Interviewer: The target is a nucleotidyltransferase domain-containing protein from an unclassified Collinsella: MRTLEEARNTLQISQEDIDFIIEGILRAGEPIVIIAYGSRARGEADEYSDYDILCLSALEGCELKEHSLAADGELWGLARDLDFLVLNVDEFRAGLKAGNEFACDVDRDGVVLYGTV

The starting design is an antibody Fv, numbered sequentially along each chain: VH: QVQLVESGGGVVKPGGSLRVSCVVSGFTFSKYVMHWVRQAPGKGLEWVSSISGYRGITNYAESVKGRFTISRDNAKNSLYLQMNSLRAEDTAVYYCARIHFGYGKPEDGGPWGQGTLVTVSS VL: QAVVTQPPSVSGAPGQRVIISCTGSGSLVENGFIVHWYQQLPGTAPKLLIYGYNKRLSGVPDRFSGSKSGTSASLAITGLQAEDEADYYCQSYLGGGRYVFGGGTKLTVL

Predicted starting complex, target first:
């Protein structure tokens, strides 16, 4: 994964929108890391492409779903399609070790917006 | 230290219009979603409308959609509710509120104002 | 059409335990059931009491507690005191910037 500093020109997400996303997720819960992924992280997006955001969390099960819903409550005011996903951090790491396609794609192309993995 | 102060309530006839206002201090107003919540006399709380701080995106309860307009002026720390085509069932105390959504610790406990009374009566 | 349902009233004597329930409709189950509790003292605005179904706001006595199982949440008050006499509301979130309050529960301290 790259840092925001390394990938800023590729990502094409304004700092204003990045700040809104980070601050909203922090009000909704306690994320470990927030990652941009998908077409914007690969440099394949245009200005109308969705924001694809992954939040890694220590939460499991039903609490993970509730965290995702709470983050929606903080982020619904973003006037752009936002694809927001919350995963357990240990499950993500295990998926990466096992060669899970999504985890590998995020590890290859992802841009860290907040925190560390 | 945090304050939300509503004003502009009063008596208005059915079909009339009224604007209520809320002035905010003690937190960074532009960062937060703000809400109007109403309470008819002797009744429970009813969410009315929300407006995001960042891009001013709005949402409304079905009972008021098309008749009420929420707005904000971040430079004046002010929240507004324009109420048109008022009905008797709109009679309520109208609260300005910052409602907490999630599992993160709220900074100020999700503050509410004292409310302003709107009475729709012939 | 998602709603949350509370009993209209509960009562207890000083020192007793009371429970106020909050039940979400089936559609709230699929994406998680977020529950916050508010206390409204007579003649005042509502105040947040419990967030995240079980987390007390600073200054809230530990005799107030919240719990949740599936679509059902509860506010428990132990060691009931006269100042606990108030209206209590559960609040949930429907997604997409829409919110819902329960009908409220009037707690009477006998």
């Amino acid at each position: 994964m790259r840092t925001l500093e390394e990938a800023r020109n590729t990502l094409q997400i304004s700092q204003e929108d990045i700040d809104f996303i980070i601050e909203g997720i922090l009000r909704a819960g306690e994320p470990i890391v927030i990652i941009a992924y998908g077409s914007r992280a690969r440099g394949e997006a245009d200005e109308y492409s969705d924001y694809d955001i992954l939040c890694l969390s220590a939460l499991e099960g039903c609490e993970l779903k509730e965290h995702s819903l709470a983050a929606d409550g903080e982020l619904w005011g973003l006037a752009r399609d936002l694809d927001f996903l919350v995963l357990n951090v240990d499950e993500f790491r295990a998926g990466l070790k096992a060669g899970n396609e999504f985890a590998c794609d995020v590890d290859r192309d992802g841009v860290v917006l907040y925190g560390t993995v | 230290q945090v304050q939300l102060v509503e004003s502009g309530g009063g008596v208005v006839k059915p079909g009339g219009s009224l604007r209520v206002s809320c002035v905010v201090s003690g937190f960074t107003f532009s960062k937060y979603v703000m809400h109007w919540v109403r309470q008819a006399p002797g009744k429970g709380l009813e969410w009315v409308s929300s407006i995001s701080g960042y891009r001013g995106i709005t949402n409304y309860a079905e009972s008021v959609k098309g008749r009420f307009t929420i707005s904000r002026d971040n430079a004046k720390n002010s929240l507004y509710l324009q109420m048109n085509s008022l009905r008797a069932e709109d009679t309520a105390v109208y609260y300005c509120a910052r409602i907490h959504f999630g599992y993160g610790k709220p900074e100020d406990g999700g503050p509410w104002g004292q409310g302003t009374l709107v009475t729709v009566s012939s | 059409q998602a709603v949350v349902t509370q009993p209209p009233s509960v009562s207890g004597a000083p020192g007793q335990r009371v429970i106020i329930s909050c039940t979400g409709s089936g559609s709230l189950v699929e994406n998680g059931f977020i529950v916050h509790w508010y206390q409204q003292l007579p003649g005042t605005a509502p105040k947040l009491l419990i967030y995240g179904y079980n987390k007390r706001l600073s200054g809230v006595p530990d005799r107030f507690s919240g719990s949740k199982s599936g679509t059902s949440a509860s506010l428990a008050i132990t060691g009931l005191q006269a100042e606990d006499e108030a209206d209590y509301y559960c609040q949930s979130y429907l997604g997409g910037g829409r919110y819902v309050f329960g009908g409220g529960t009037k707690l009477t301290v006998l």

How does it sit?

Designer: Every structure and outcome here is a model's prediction, plausible but unconfirmed by measurement. The second heavy-chain binding loop lies against target Glu16, Asp17, Phe20 and the loop from Trp76 to Ala79. The third heavy-chain loop and the light chain meet the target's helical stretch from Glu66 to Glu74.

Interviewer: What comes of tyrosine in place of heavy-chain Ser50?

Designer: The mutant is a far poorer predicted binder. Serine rests against target Trp76, whereas tyrosine yields no reliable pose. The added ring probably lacks room.

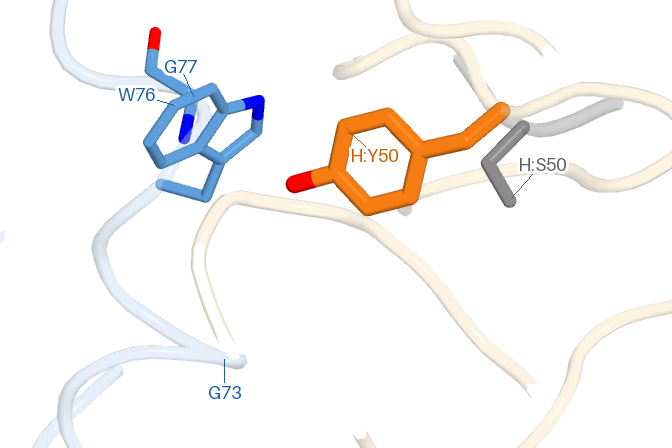
Tyrosine (orange) in place of heavy-chain Ser50 (gray), with target Gly73, Trp76 and Gly77 in blue. The close-ups each come from a single predicted structure, whose polar contacts are dashed; some don't hold up in repeat predictions, and the text doesn't count them.

Interviewer: And phenylalanine in place of heavy-chain Tyr32, aspartate in place of heavy-chain Ser50 and leucine in place of heavy-chain Ile57?

Designer: That scores far below the parent sequence. The original tyrosine touches target Arg27, the serine target Trp76, and the isoleucine target Trp76, Gly77 and Ala79. The mutant's placement is uncertain. Burying a charge beside tryptophan may be costly, but no mutation is isolated.

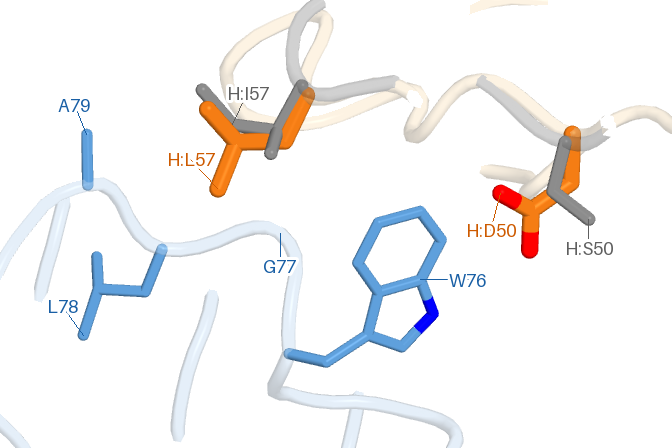
Heavy-chain Leu57 and Asp50 overlaid on the parent's pose, with target Trp76 through Ala79.

Interviewer: What about phenylalanine in place of heavy-chain Tyr54, tyrosine in place of heavy-chain Asn59 and valine in place of light-chain Ile34?

Designer: It underperforms in silico. Phenylalanine touches target Asp17 and Leu78 but loses the hydrogen bond to Asp17 and packing with Glu16 and Phe20. The shorter valine keeps target Glu66 but loses Leu69 and Ala70. These losses seemingly outweigh the gains, including a hydrogen bond from the new tyrosine to target Arg80.

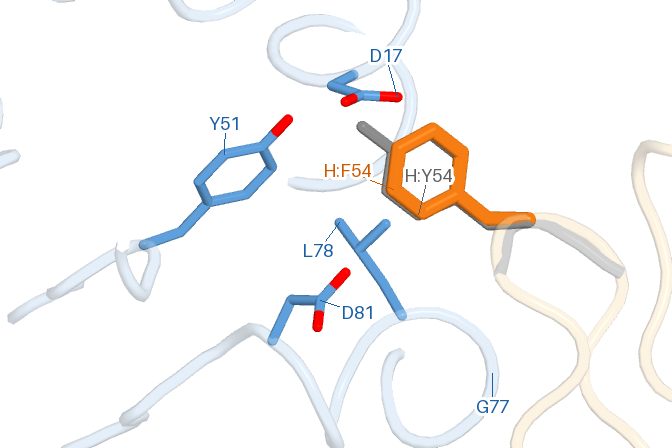
Phenylalanine in place of heavy-chain Tyr54, the parent overlaid on the new pose, with target Asp17 and Leu78.

Interviewer: Suppose asparagine goes in place of heavy-chain Gly104, isoleucine in place of light-chain Phe33 and glycine in place of light-chain Tyr93?

Designer: The result is a much poorer predicted binder, with no dependable pose. The first two positions only graze the target in the parent sequence. The tyrosine, however, lies against target Leu69, Asp72 and Gly73 and hydrogen-bonds to Asp72, making its removal my main suspect.

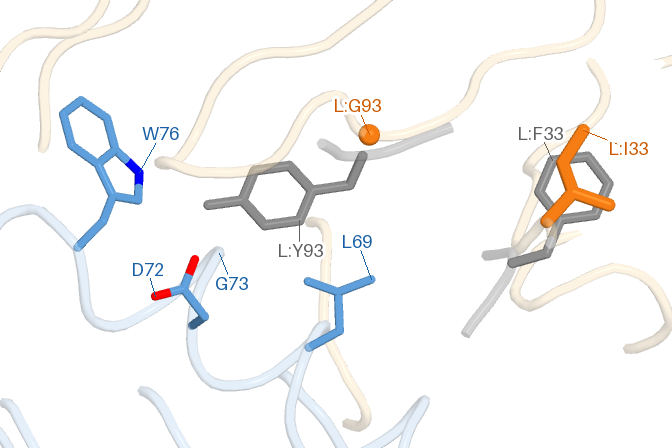
Light-chain Gly93 and Ile33 overlaid on the parent's pose, with target Leu69, Asp72 and Gly73.

Interviewer: And methionine in place of heavy-chain Tyr54, serine in place of heavy-chain Gly102 and glutamate in place of light-chain Tyr93?

Designer: This mutant scores far below the parent sequence and cannot be placed reliably. It removes the tyrosines that hydrogen-bond to target Asp17 and Asp72, and enlarges a glycine skimming target Ala28 and Ala70. Glutamate might also repel target Asp72.

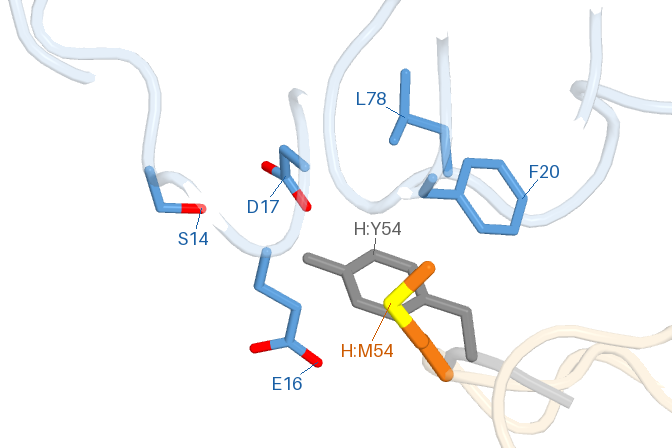
Methionine in place of heavy-chain Tyr54, with target Glu16, Asp17 and Phe20.

Interviewer: How does tyrosine fare in place of light-chain Gly97?

Designer: It underperforms badly in silico. Glycine just brushes target Trp76, and with tyrosine no convincing arrangement emerges. The loop may need glycine's small size or backbone freedom.

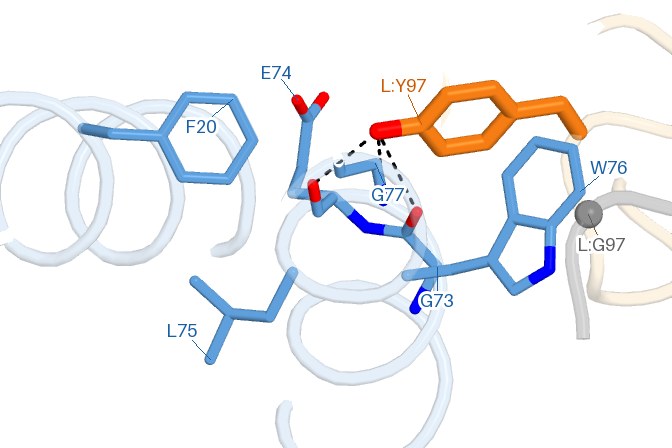
Tyrosine in place of light-chain Gly97, with target Gly73 through Gly77.

Interviewer: And tryptophan in place of light-chain Gly97?

Designer: That is also a far poorer predicted binder, again without a trustworthy pose. Both results suggest that the faint contact with target Trp76 does not signal space for a ring.

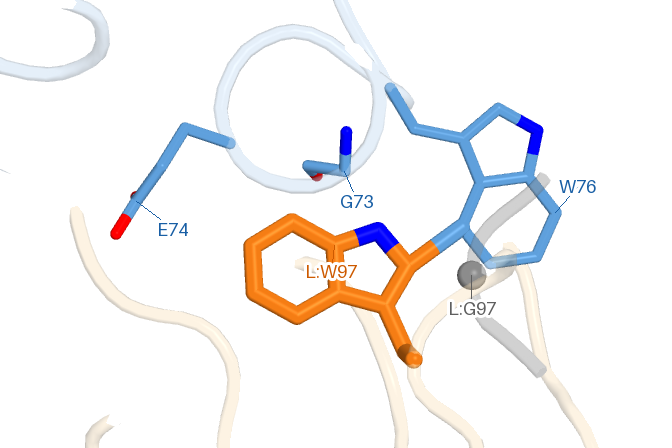
Tryptophan in place of light-chain Gly97, with target Gly73, Glu74 and Trp76.

Interviewer: What about valine in place of heavy-chain Tyr54, glutamine in place of heavy-chain Ile57 and arginine in place of light-chain Tyr93?

Designer: Together they score far below the parent sequence. The old side chains cover target Phe20, Trp76 and Leu69 respectively, while the new contacts are unresolved. Arginine could in principle pair with target Asp72, but lost hydrophobic packing may matter more.

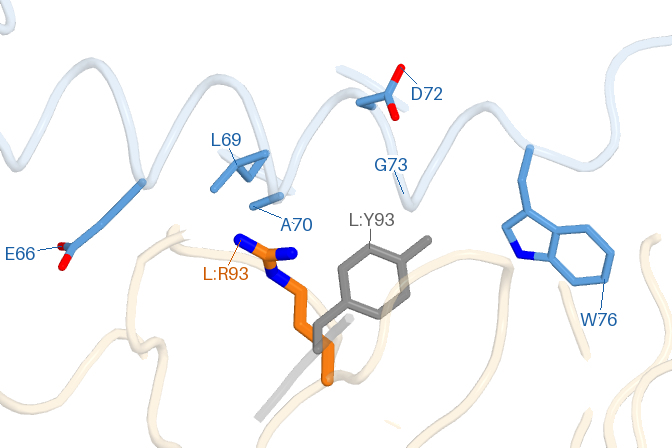
Arginine in place of light-chain Tyr93, with target Leu69, Asp72 and Gly73.

Interviewer: And tyrosine in place of heavy-chain Gly104?

Designer: This mutant is a better predicted binder and becomes the parent sequence. Glycine scarcely reaches target Arg27, Ala28 and Gly29, whereas tyrosine settles against target Arg27 and Glu74 and hydrogen-bonds to Glu74. The ring apparently fills unused space, although heavy-chain Asn59 loses contact with target Trp76.

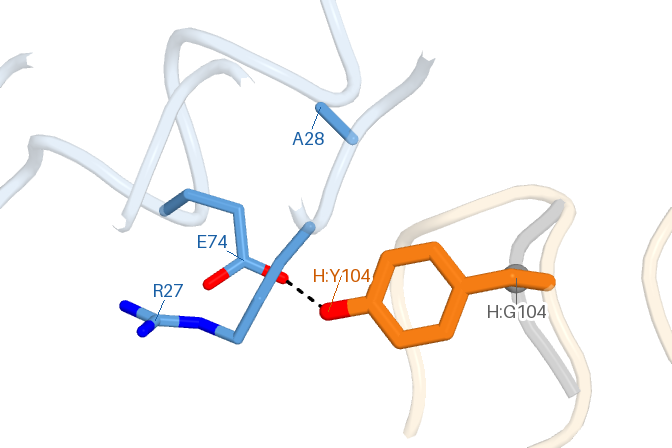
Tyrosine in place of heavy-chain Gly104, the earlier binder overlaid on the new pose, with target Arg27, Ala28 and Glu74.

Interviewer: What does arginine do in place of light-chain Gly96?

Designer: It scores about level with the parent sequence and is not kept. Both residues hydrogen-bond to target Asp72 and Trp76 through the backbone, which probably explains why the side chain matters little.

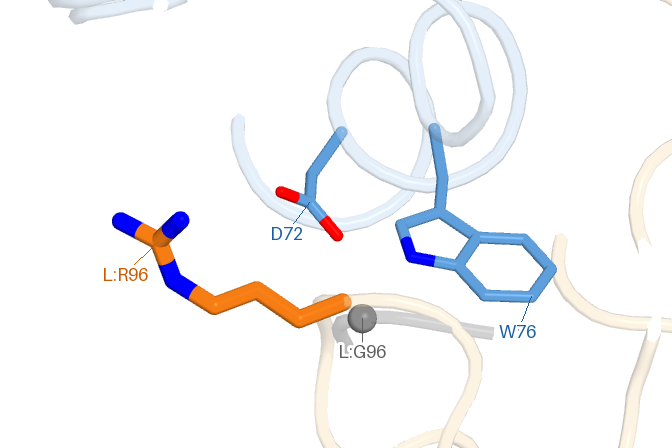
Arginine in place of light-chain Gly96, with target Asp72 and Trp76.

Interviewer: And proline in place of heavy-chain Tyr32, leucine in place of heavy-chain Tyr103 and tyrosine in place of light-chain Phe33?

Designer: The mutant outperforms the parent sequence in silico, and all three mutations carry forward. Leucine gives up a hydrogen bond to target Glu66 but still lies against it and adds target His67. Heavy-chain position 32 has no stable contact before or after, and light-chain position 33 stays marginal. That points toward leucine without isolating it.

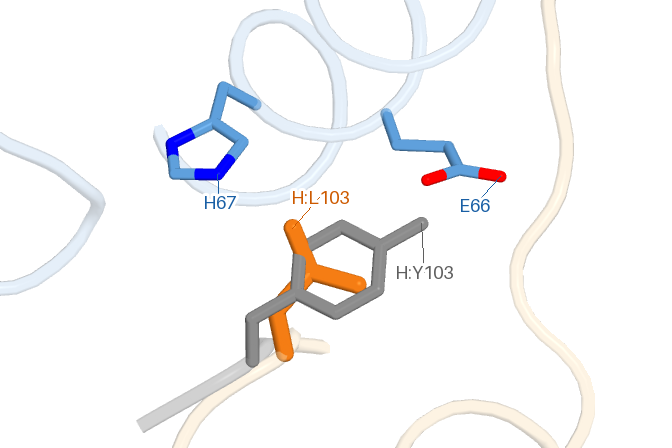
Leucine in place of heavy-chain Tyr103, with target Glu66 and His67.

Interviewer: How about phenylalanine in place of heavy-chain Gly102?

Designer: It is a much poorer predicted binder. Glycine grazes target Ala70. Phenylalanine reaches target Ala28, but heavy-chain Phe101 and Leu103 lose target Glu74 and Glu66 respectively. The bulk seems to dislodge its neighbors.

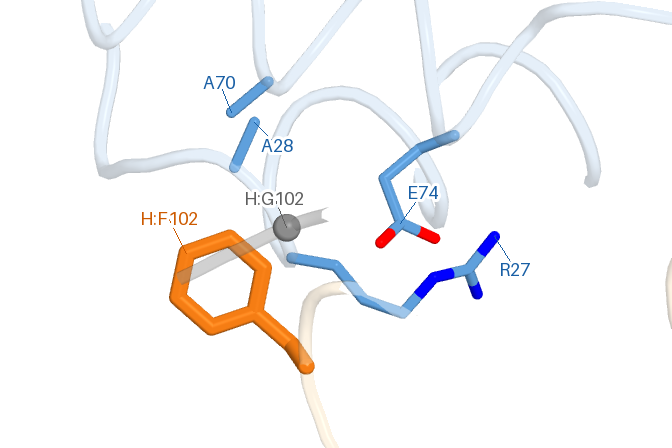
Phenylalanine in place of heavy-chain Gly102, the parent overlaid on the new pose, with target Ala28, Ala70 and Glu74.

Interviewer: And tyrosine in place of heavy-chain Leu103?

Designer: This reversal scores below the parent sequence, so leucine stays. Tyrosine keeps target Glu66 but loses His67. Since nothing else is mutated, leucine itself contributes here, perhaps because its compact, branched shape fits the helix better.

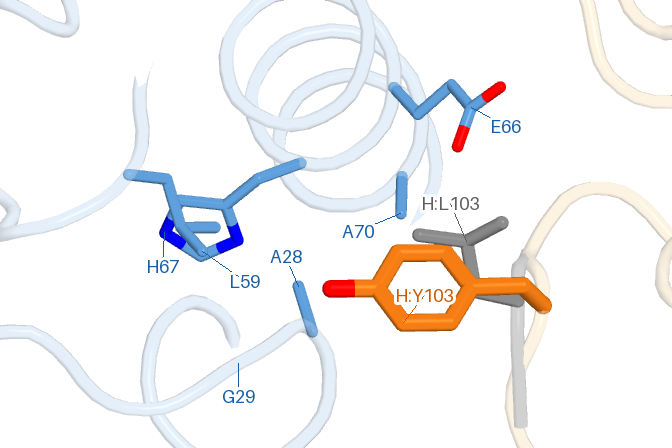
Tyrosine in place of heavy-chain Leu103, with target Glu66, His67 and Ala70.

Interviewer: What comes of tryptophan in place of light-chain Tyr93?

Designer: In silico, it underperforms by a wide margin. Tyrosine's contacts with target Leu69, Asp72 and Gly73 vanish, and tryptophan makes no lasting ones. Light-chain Gly96 also loses its hydrogen bond to target Asp72. The site appears to favor tyrosine's particular size and hydroxyl.

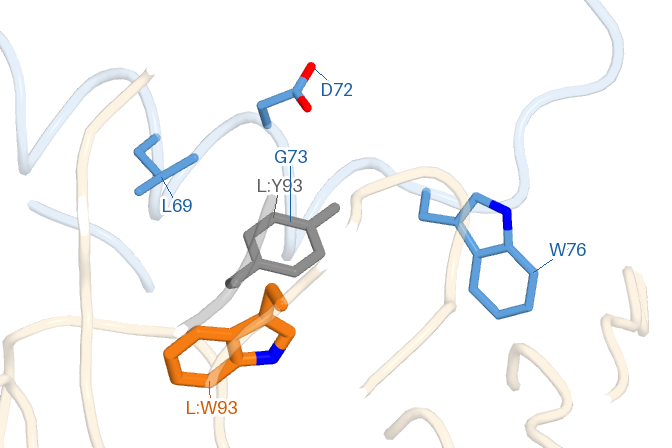
Tryptophan in place of light-chain Tyr93, with target Leu69, Asp72 and Gly73.

Interviewer: And methionine in place of heavy-chain Arg55, aspartate in place of heavy-chain Tyr104 and phenylalanine in place of light-chain Tyr53?

Designer: That scores far below the parent sequence, with no credible pose. It sacrifices arginine's salt bridges to target Glu16 and Asp17, plus the heavy-chain ring, which by now rests on target Arg27, Ala28, Gly29 and His67. Either loss could be responsible, while the light-chain tyrosine only skims target Glu66.

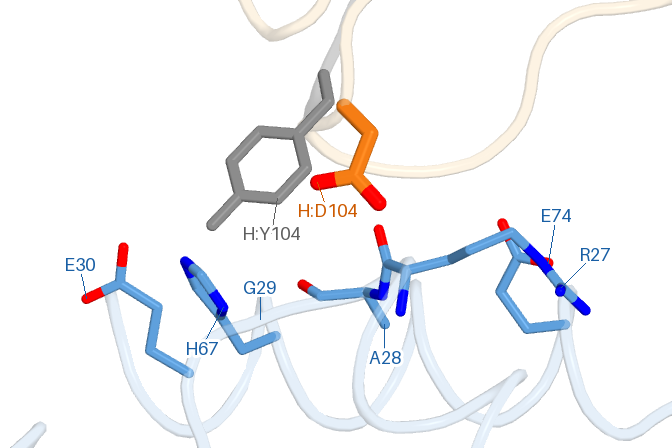
Aspartate in place of heavy-chain Tyr104, overlaid on the parent's pose, with target Arg27, His67 and Glu74.

Interviewer: Where does that leave the design?

Designer: The best carries heavy-chain Pro32, Leu103 and Tyr104 with light-chain Tyr33, and is a far better predicted binder than the start: VH: QVQLVESGGGVVKPGGSLRVSCVVSGFTFSKPVMHWVRQAPGKGLEWVSSISGYRGITNYAESVKGRFTISRDNAKNSLYLQMNSLRAEDTAVYYCARIHFGLYKPEDGGPWGQGTLVTVSS VL: QAVVTQPPSVSGAPGQRVIISCTGSGSLVENGYIVHWYQQLPGTAPKLLIYGYNKRLSGVPDRFSGSKSGTSASLAITGLQAEDEADYYCQSYLGGGRYVFGGGTKLTVL

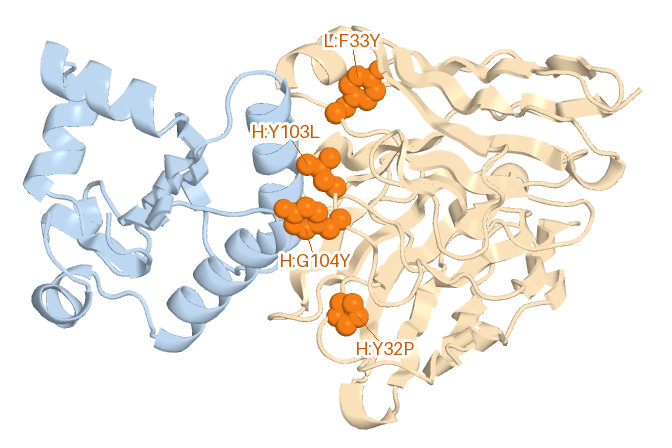
The final complex, target pale blue and binder pale orange, with mutated side chains as orange spheres.

Interviewer: What does this target want from a binder?

Designer: The predictions favor hydrogen-bond donors and positive charges facing its acidic residues: heavy-chain Tyr54 and Arg55 at target Glu16 and Asp17, light-chain Tyr93 and the Gly96 backbone at target Asp72, and light-chain Lys68 at target Glu66. Heavy-chain Val33, Ser50, Ser52, Ile57 and Asn59 surround target Trp76, and heavy-chain Phe101 covers target Gly73 and Glu74. Many of these assignments rest on contacts or combined mutations alone.

Single mutations support tyrosine at light-chain 93, leucine at heavy-chain 103 and tyrosine at heavy-chain 104. The predictions favor keeping those and avoiding bulky rings at heavy-chain 50 and 102 and light-chain 97, where small residues seem to let their neighbors reach the target.